Designing a minibinder for phosphopantetheine adenylyltransferase

A phenylalanine marks the middle of this site, offering a binder both an aromatic ring and a stretch of strand backbone. It belongs to the target, phosphopantetheine adenylyltransferase from Cyanobacteriota, an enzyme of coenzyme A biosynthesis.

Target sequence: MIAIYPGSFDPITLGHLDIIQRGSRLFDLVIVAVLRNPSKVPLFSVQERLEQIRRTTKHLPNVEADGFDGLTVNYAQQRQAQVLLRGLRAISDFEVELQMAHTNKTLSTQIETVFLATSNEYSFLSSSVVKEIARFGGSVDHLVPPHIALDIYKCYNHNYPTANPTTMEITPPHQNMATVAPQEILQEQET

Starting minibinder, 83 residues: MEYRISPNADVVAIPAPRDAEGRQKVILLSPDGINLLDASDVELGPPGELRAREGAEDEDPWARLSPSQRRVVAELARKLAAQ

Co-folded model of the target and the binder:
Amino acid sequence: MIAIYPGSFDPITLGHLDIIQRGSRLFDLVIVAVLRNPSKVPLFSVQERLEQIRRTTKHLPNVEADGFDGLTVNYAQQRQAQVLLRGLRAISDFEVELQMAHTNKTLSTQIETVFLATSNEYSFLSSSVVKEIARFGGSVDHLVPPHIALDIYKCYNHNYPTANPTTMEITPPHQNMATVAPQEILQEQET
Amino acid sequence: MEYRISPNADVVAIPAPRDAEGRQKVILLSPDGINLLDASDVELGPPGELRAREGAEDEDPWARLSPSQRRVVAELARKLAAQ
Repeated sequence: MIAIYPGSFDPITLGHLDIIQRGSRLFDLVIVAVLRNPSKVPLFSVQERLEQIRRTTKHLPNVEADGFDGLTVNYAQQRQAQVLLRGLRAISDFEVELQMAHTNKTLSTQIETVFLATSNEYSFLSSSVVKEIARFGGSVDHLVPPHIALDIYKCYNHNYPTANPTTMEITPPHQNMATVAPQEILQEQET
Repeated sequence: MEYRISPNADVVAIPAPRDAEGRQKVILLSPDGINLLDASDVELGPPGELRAREGAEDEDPWARLSPSQRRVVAELARKLAAQ
């Protein structure tokens, strides 16, 4: 049985990894599926997020990473998946997630939504929370996989070039201007 | 990479068809069994697990499921029981 775990993963968090590891015990294959969303400017490119997921999940032989466009149920059909895997962080999100599962069922009757509750220690944890903490100079080492924390710190040093003491030699100007830390802080709802 | 998970059990939730009163129903699957509940009777238990609220009414889940849902539920129930 193949499960799609869709999301932005911008960045991947320990809350995501919790769901992926538990899903890997329940399904023959888990595809961590990064949605290509052209309406938002992400912190990381799709390719960067795929590499981060693969690096984070290399100890899990039945976990793959892939990018997709458009409707999640269409992608799930293309991959011959039977399940959309979702993480549930708080009971207040459950009604919204149930409505989304109902909507997806109207689009495809063959694909089921399966919920796992995120472990209590990660119930507050979202990619937006991670980005918010890092933007204000806080540590995220306990919230994301180790290598991902370093990637995040690098982005936010890059994302504050006007606050840098004009040491542009450390970060070439093109790199400083190419990345906007951003509005994606609000990008926590996974479709 | 260390984090806290329930070490030997997962509880999963699967949306089920609404009942005759239009109430949203949910299947809870655990190593201990299968429960069909009102969505309002599902709680996040400690530590971070889905559970039925105390006093929640349980129904026969199989009669309300489509063939595709029955297949998914049966396969997950086997995986959970093998843990």

That phenylalanine is target Phe115, whose backbone hydrogen-bonds with Ala13 in the binder's first strand. The binder's helix lies against target Met1, Leu26 and Glu112. All structures and outcomes here are model predictions, with no experiment behind them. Each design is made from the running best and compared with it.

Design 1. What does Val12→Met do in the binder's first strand? Result: Predicted binding is greatly reduced. Val12 rests against target Leu116 and Val114, whereas the methionine variant cannot be placed reliably. A short, branched side chain may suit this strand better than a long, flexible one.

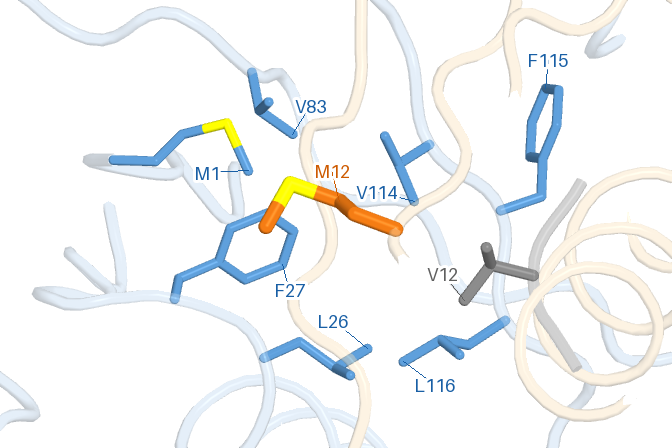
Val12→Met overlaid on the earlier pose, with the old side chain gray, the new one orange and target residues, including Val114 and Leu116, blue. Dashes in these pictures mark polar contacts in a single prediction; a bond that most other predictions lack is treated as absent in the text.

Design 2. How does the binder fare with Gly48→Trp in its fifth strand and Val72→Asn in its helix? Result: It underperforms badly in silico. Gly48 grazes target residues 117 to 120, and Val72 nestles against target Met1, Val83 and Glu112. The variant has no dependable pose. Crowding by tryptophan or a polar amide in a largely nonpolar patch could be responsible.

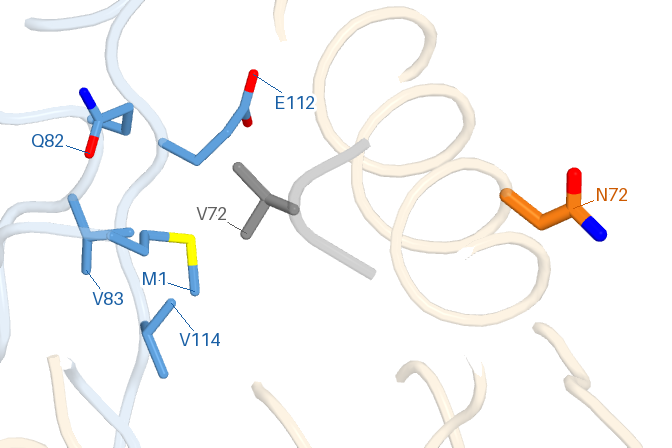
Val72→Asn overlaid on the earlier pose, with target Met1, Val83 and Glu112.

Design 3. What follows from Val26→Trp in the second strand? Result: Computed binding goes down sharply. Tryptophan keeps valine's contacts with target Phe94 and Leu98 and also reaches Phe115, but binder Ala13 stops packing against that ring. Although binder Ser68 gains a hydrogen bond to target Lys105, the bulky indole may disturb the central fit.

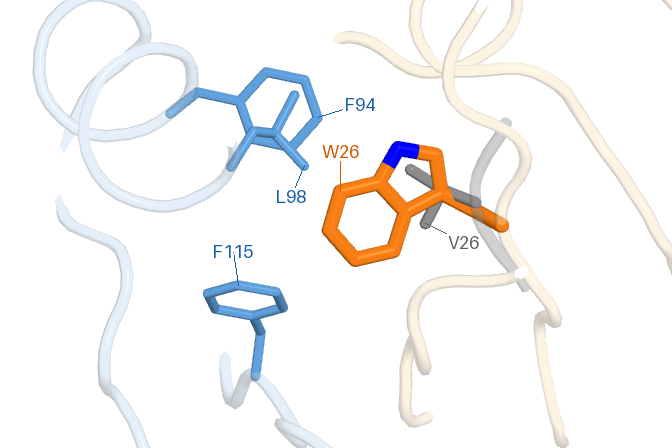
Val26→Trp with target Phe94, Leu98 and Phe115.

Design 4. What about two loop replacements, Tyr3→Leu and Val11→Pro? Result: The pair is computed to be strongly unfavorable. Beforehand, Tyr3 leans on target Leu17, while Val11 only brushes Phe115 and Leu116. Losing the aromatic contact may matter, but the new complex is too uncertain to show it.

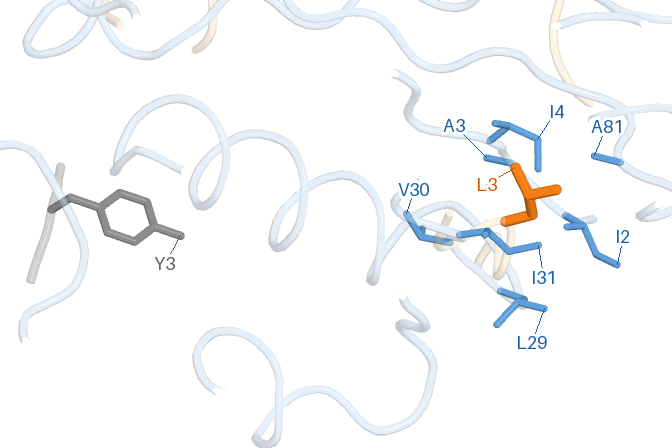
Tyr3→Leu overlaid on the earlier pose, with target Ile2, Ile4, Leu29 and Ile31.

Design 5. What if Val11→Pro comes with Ile5→Leu, also in a loop? Result: Predicted binding is improved, and this becomes the running best. Proline stays at the fringe of target Phe115 and Leu116, and Leu5 lacks isoleucine's faint contact with Gln21 and Arg25. Binder Asp10 also stops packing against target Arg22. These contacts do not explain the gain, though proline might stiffen the approach to the first strand. Its presence here casts suspicion on Tyr3→Leu in design 4.

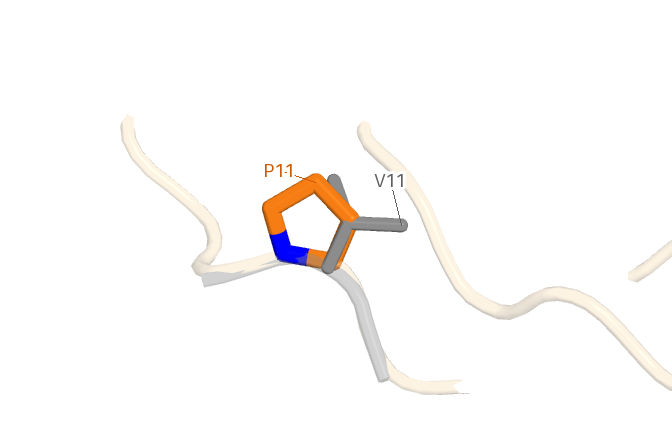
Val11→Pro, with no target residue near enough to draw.

Design 6. How do Leu50→Arg in the fifth strand and Gln83→Phe at the binder's end play out? Result: Computed binding goes down. Leu50 lies against target Leu116 and Ala117, but arginine finds no lasting partner. Phe83 settles onto target Arg25 and Leu26, which glutamine hardly reaches. Among other shifts, binder Val12 leaves target Val114, and binder Leu44 trades Ala90 and Ile91 for Leu88. The lost nonpolar packing plausibly outweighs the additions.

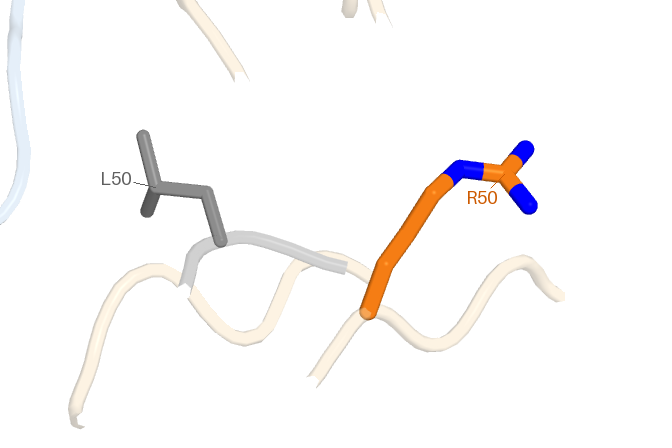
Leu50→Arg, with the old binder overlaid on the new pose and no target residue close enough to show.

Design 7. What happens with Gln24→Leu in a loop and Lys79→Trp in the helix? Result: Predicted binding is much reduced. In the running best, Gln24 touches target Leu98, and Lys79 lies along target Leu26 while forming a salt bridge with Asp28. Tryptophan cannot make that charge pair, but the variant lacks a trustworthy pose and either replacement could be at fault.

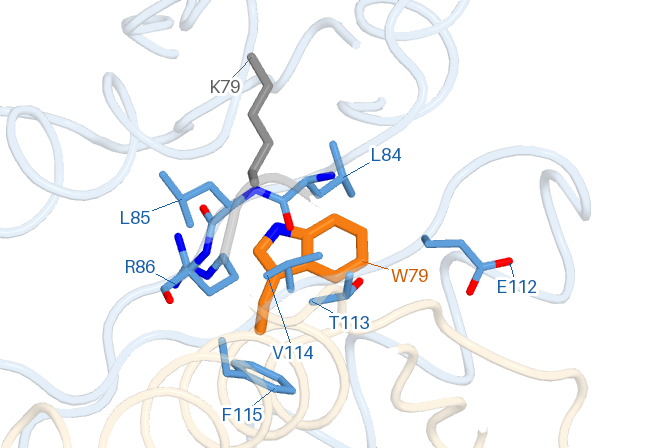
Lys79→Trp overlaid on the earlier pose, with target Leu84 to Arg86 and Glu112 to Phe115.

Design 8. What is the effect of Pro47→Asp in a loop? Result: The design underperforms by a wide margin in silico. Proline makes only glancing contact with target Asn120, and the variant cannot be positioned with confidence. So faint a contact does not explain the loss.

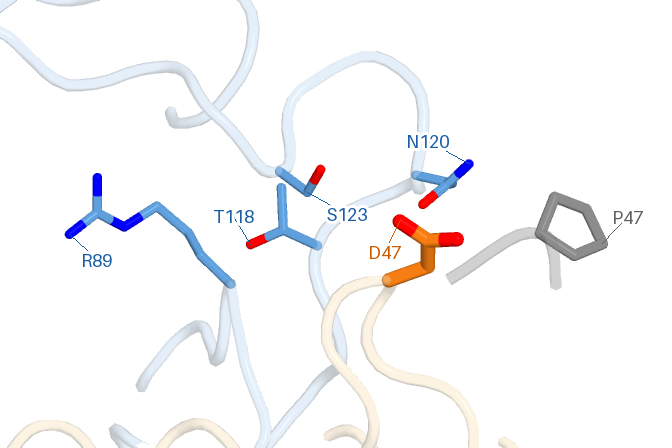
Pro47→Asp overlaid on the earlier pose, with target Arg89, Thr118, Asn120 and Ser123.

Design 9. Does reversing a loop charge with Asp58→Arg matter? Result: It is computed to be favorable and is carried forward. Neither side chain has steady contact with the target, so any cause is presumably indirect, perhaps a change in the binder's charge balance.

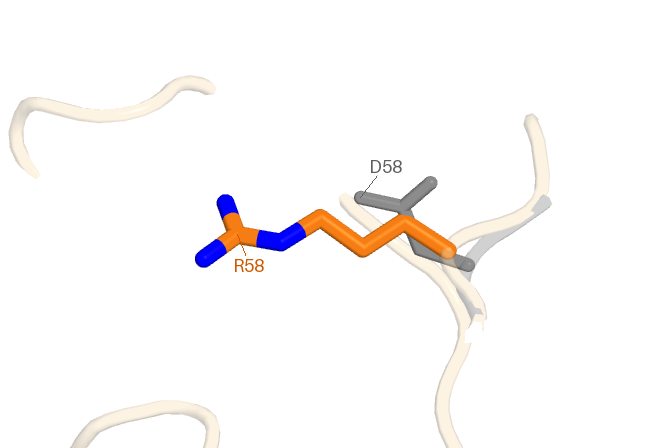
Asp58→Arg, with no target residue within drawing range.

Design 10. What comes of the loop replacements Leu5→Ile and Ser66→Thr? Result: Predicted binding is essentially unchanged, and the running best stays. Position 5 has no steady target contact either way, and threonine gives up serine's slight touch on target Glu112. Binder Gln83 gains a hydrogen bond to the backbone of target Arg25, without evident benefit. The tolerance for isoleucine hints that Pro11 matters more in design 5, though no design isolates it.

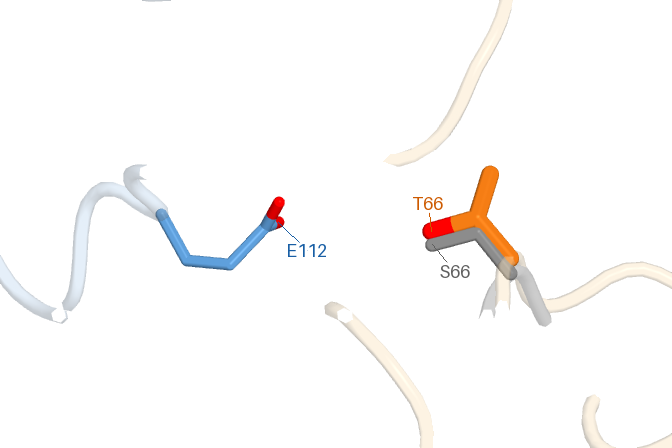
Ser66→Thr with target Glu112.

Design 11. How do Leu44→Ile in the fourth strand and Gln83→Met at the chain's end compare? Result: Computed binding holds about level, and neither is kept. Isoleucine covers target Ala90, Ile91 and Ala117 just as leucine does. Methionine meets target Arg25 and Leu26 more fully than glutamine, suggesting, with design 6, that extra packing there offers little.

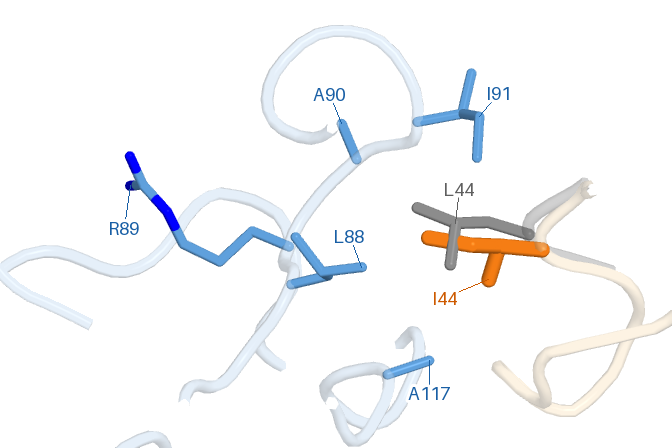
Leu44→Ile with target Ala90, Ile91 and Ala117.

Design 12. What does Pro47→Asp do alongside Ala74→Glu in the helix? Result: The design outperforms the running best in silico and takes its place. Asp47 skims target Asn120, much as proline does, position 74 still has no steady target contact, and binder Leu44 loses target Ala117. The contacts leave the gain unexplained. Design 8 has the same aspartate without Arg58 or Glu74, so its effect seems to depend on the rest of the binder.

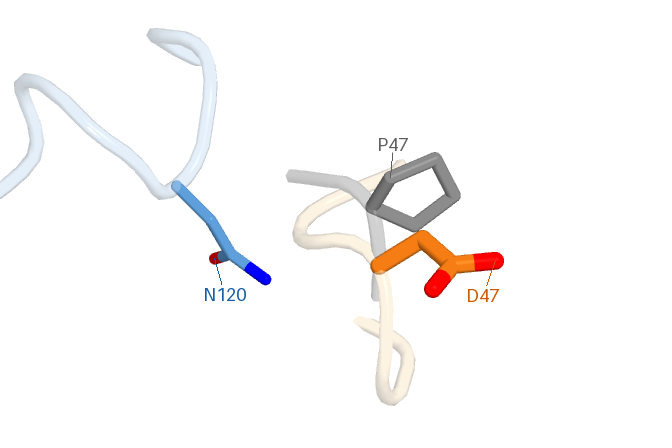
Pro47→Asp with target Asn120.

Design 13. What if the loops carry Asp10→Glu and Asp47→Arg? Result: Predicted binding is about the same, so the running best stands. Glutamate preserves the salt bridge to target Arg22 and adds contact with Leu116. Arginine, like aspartate, scarcely reaches target Asn120, which suggests that position 47 does not require a negative charge.

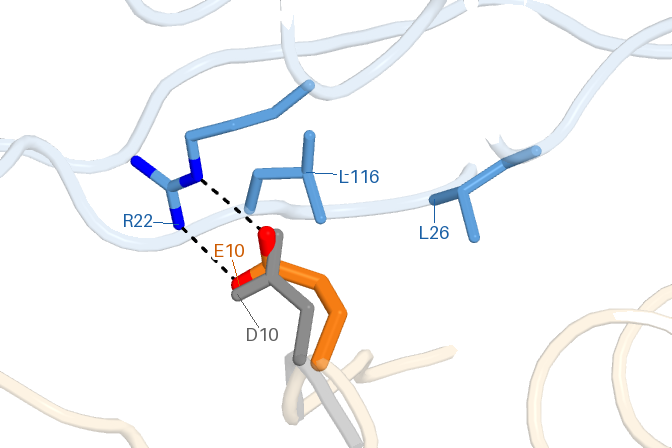
Asp10→Glu with target Arg22, Leu26 and Leu116.

Design 14. How does Gly48→Ile fare in the fifth strand? Result: It is computed to be unfavorable. Glycine sits lightly beside target Ala117, Thr118 and Asn120, while isoleucine presses against Asn120. Together with the tryptophan in design 2, this suggests limited room or a backbone shape that suits glycine.

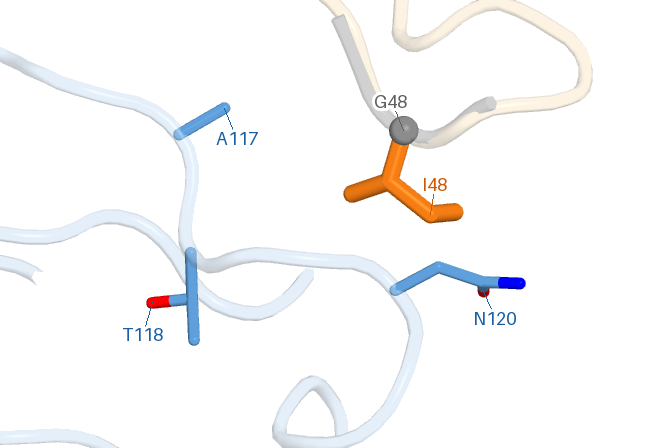
Gly48→Ile with target Ala117, Thr118 and Asn120.

Design 15. What about Val42→Ser in the fourth strand with Lys79→Arg in the helix? Result: Computed binding goes down. Serine still touches target Phe94 but offers the ring less nonpolar surface than valine. Arginine keeps lysine's contacts with target Leu26 and Asp28 and adds a hydrogen bond to the Leu26 backbone. Binder Glu75 is no longer near the like-charged Asp28, but Ser68 and Val72 lose target Gln110 and Val83, respectively. Poorer cover of Phe94 or a shifted helix could explain the decline.

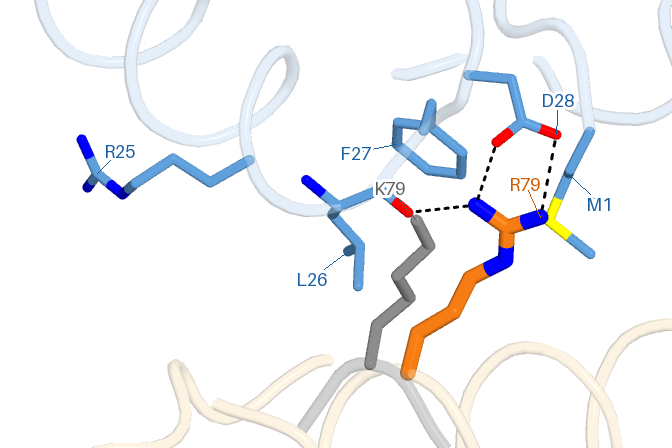
Lys79→Arg with target Leu26, Phe27 and Asp28.

Design 16. What does Pro15→Phe do in the first strand? Result: Predicted binding is roughly unchanged, and proline stays. Pro15 fits against target Leu98, Ala101, Thr113 and Phe115. Phenylalanine instead meets Ala101, His102 and Lys105 and forms a backbone hydrogen bond with Thr113. Meanwhile, binder Val12 and Ile14 lose their packing on the target strand, so gains and losses may cancel.

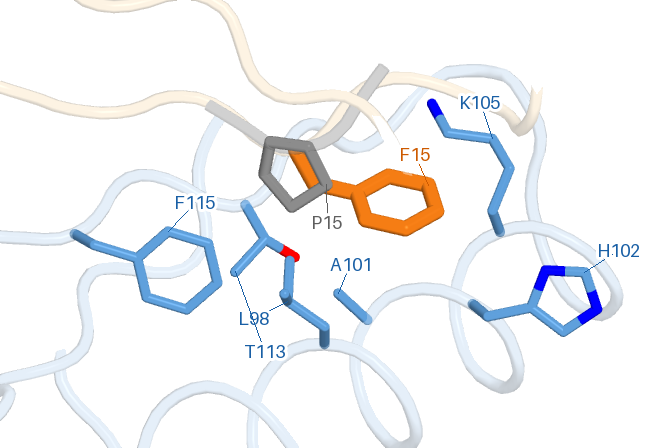
Pro15→Phe with target Leu98, Ala101, His102, Lys105, Thr113 and Phe115.

The overall best is design 12, whose predicted binding is greatly improved over the start, with a confidently modelled interface. It carries Ile5→Leu, Val11→Pro, Pro47→Asp, Asp58→Arg and Ala74→Glu, all at the margins of the interface or outside it.

Final sequence: MEYRLSPNADPVAIPAPRDAEGRQKVILLSPDGINLLDASDVELGPDGELRAREGAEREDPWARLSPSQRRVVEELARKLAAQ

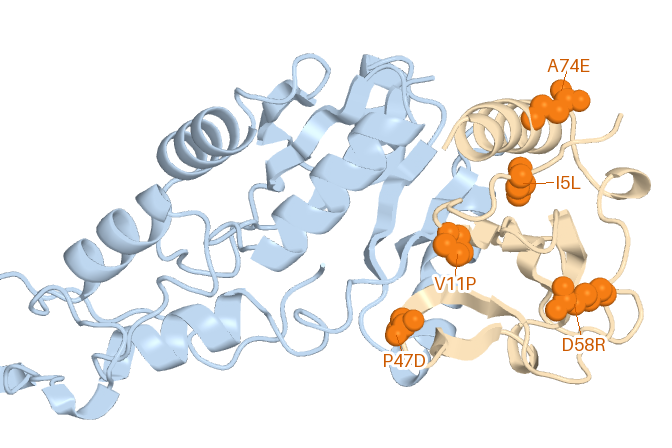
The whole final complex, with the target pale blue, the binder pale orange and side chains that differ from the start as orange spheres.

What does this target want from a binder? The predictions favor a strand that pairs with target Phe115 through Ala13, with compact nonpolar Val12 and Ile14 against target Val114 and Leu116. They also favor modest hydrophobic side chains nearby: Val26 and Val42 over target Phe94, leucine or isoleucine at position 44 by target Ala90, and Leu50 on target Ala117. Position 15 accepts proline or phenylalanine.

Along the binder's helix, the best model has nonpolar Val72, Leu76 and Leu80 covering the patch around target Met1 and Leu26, while polar Ser68 and Gln69 hydrogen-bond to target Glu112. An acidic residue at binder position 10 pairs with target Arg22, and binder Lys79 with target Asp28.

The predictions argue against added bulk at binder positions 12, 26 and 48. Less certainly, since these replacements come in pairs, they disfavor polar residues at 42, 50 and 72 and the loss of Tyr3 or Lys79. They favor keeping this core and varying its surroundings, with each replacement judged in the context of the whole binder.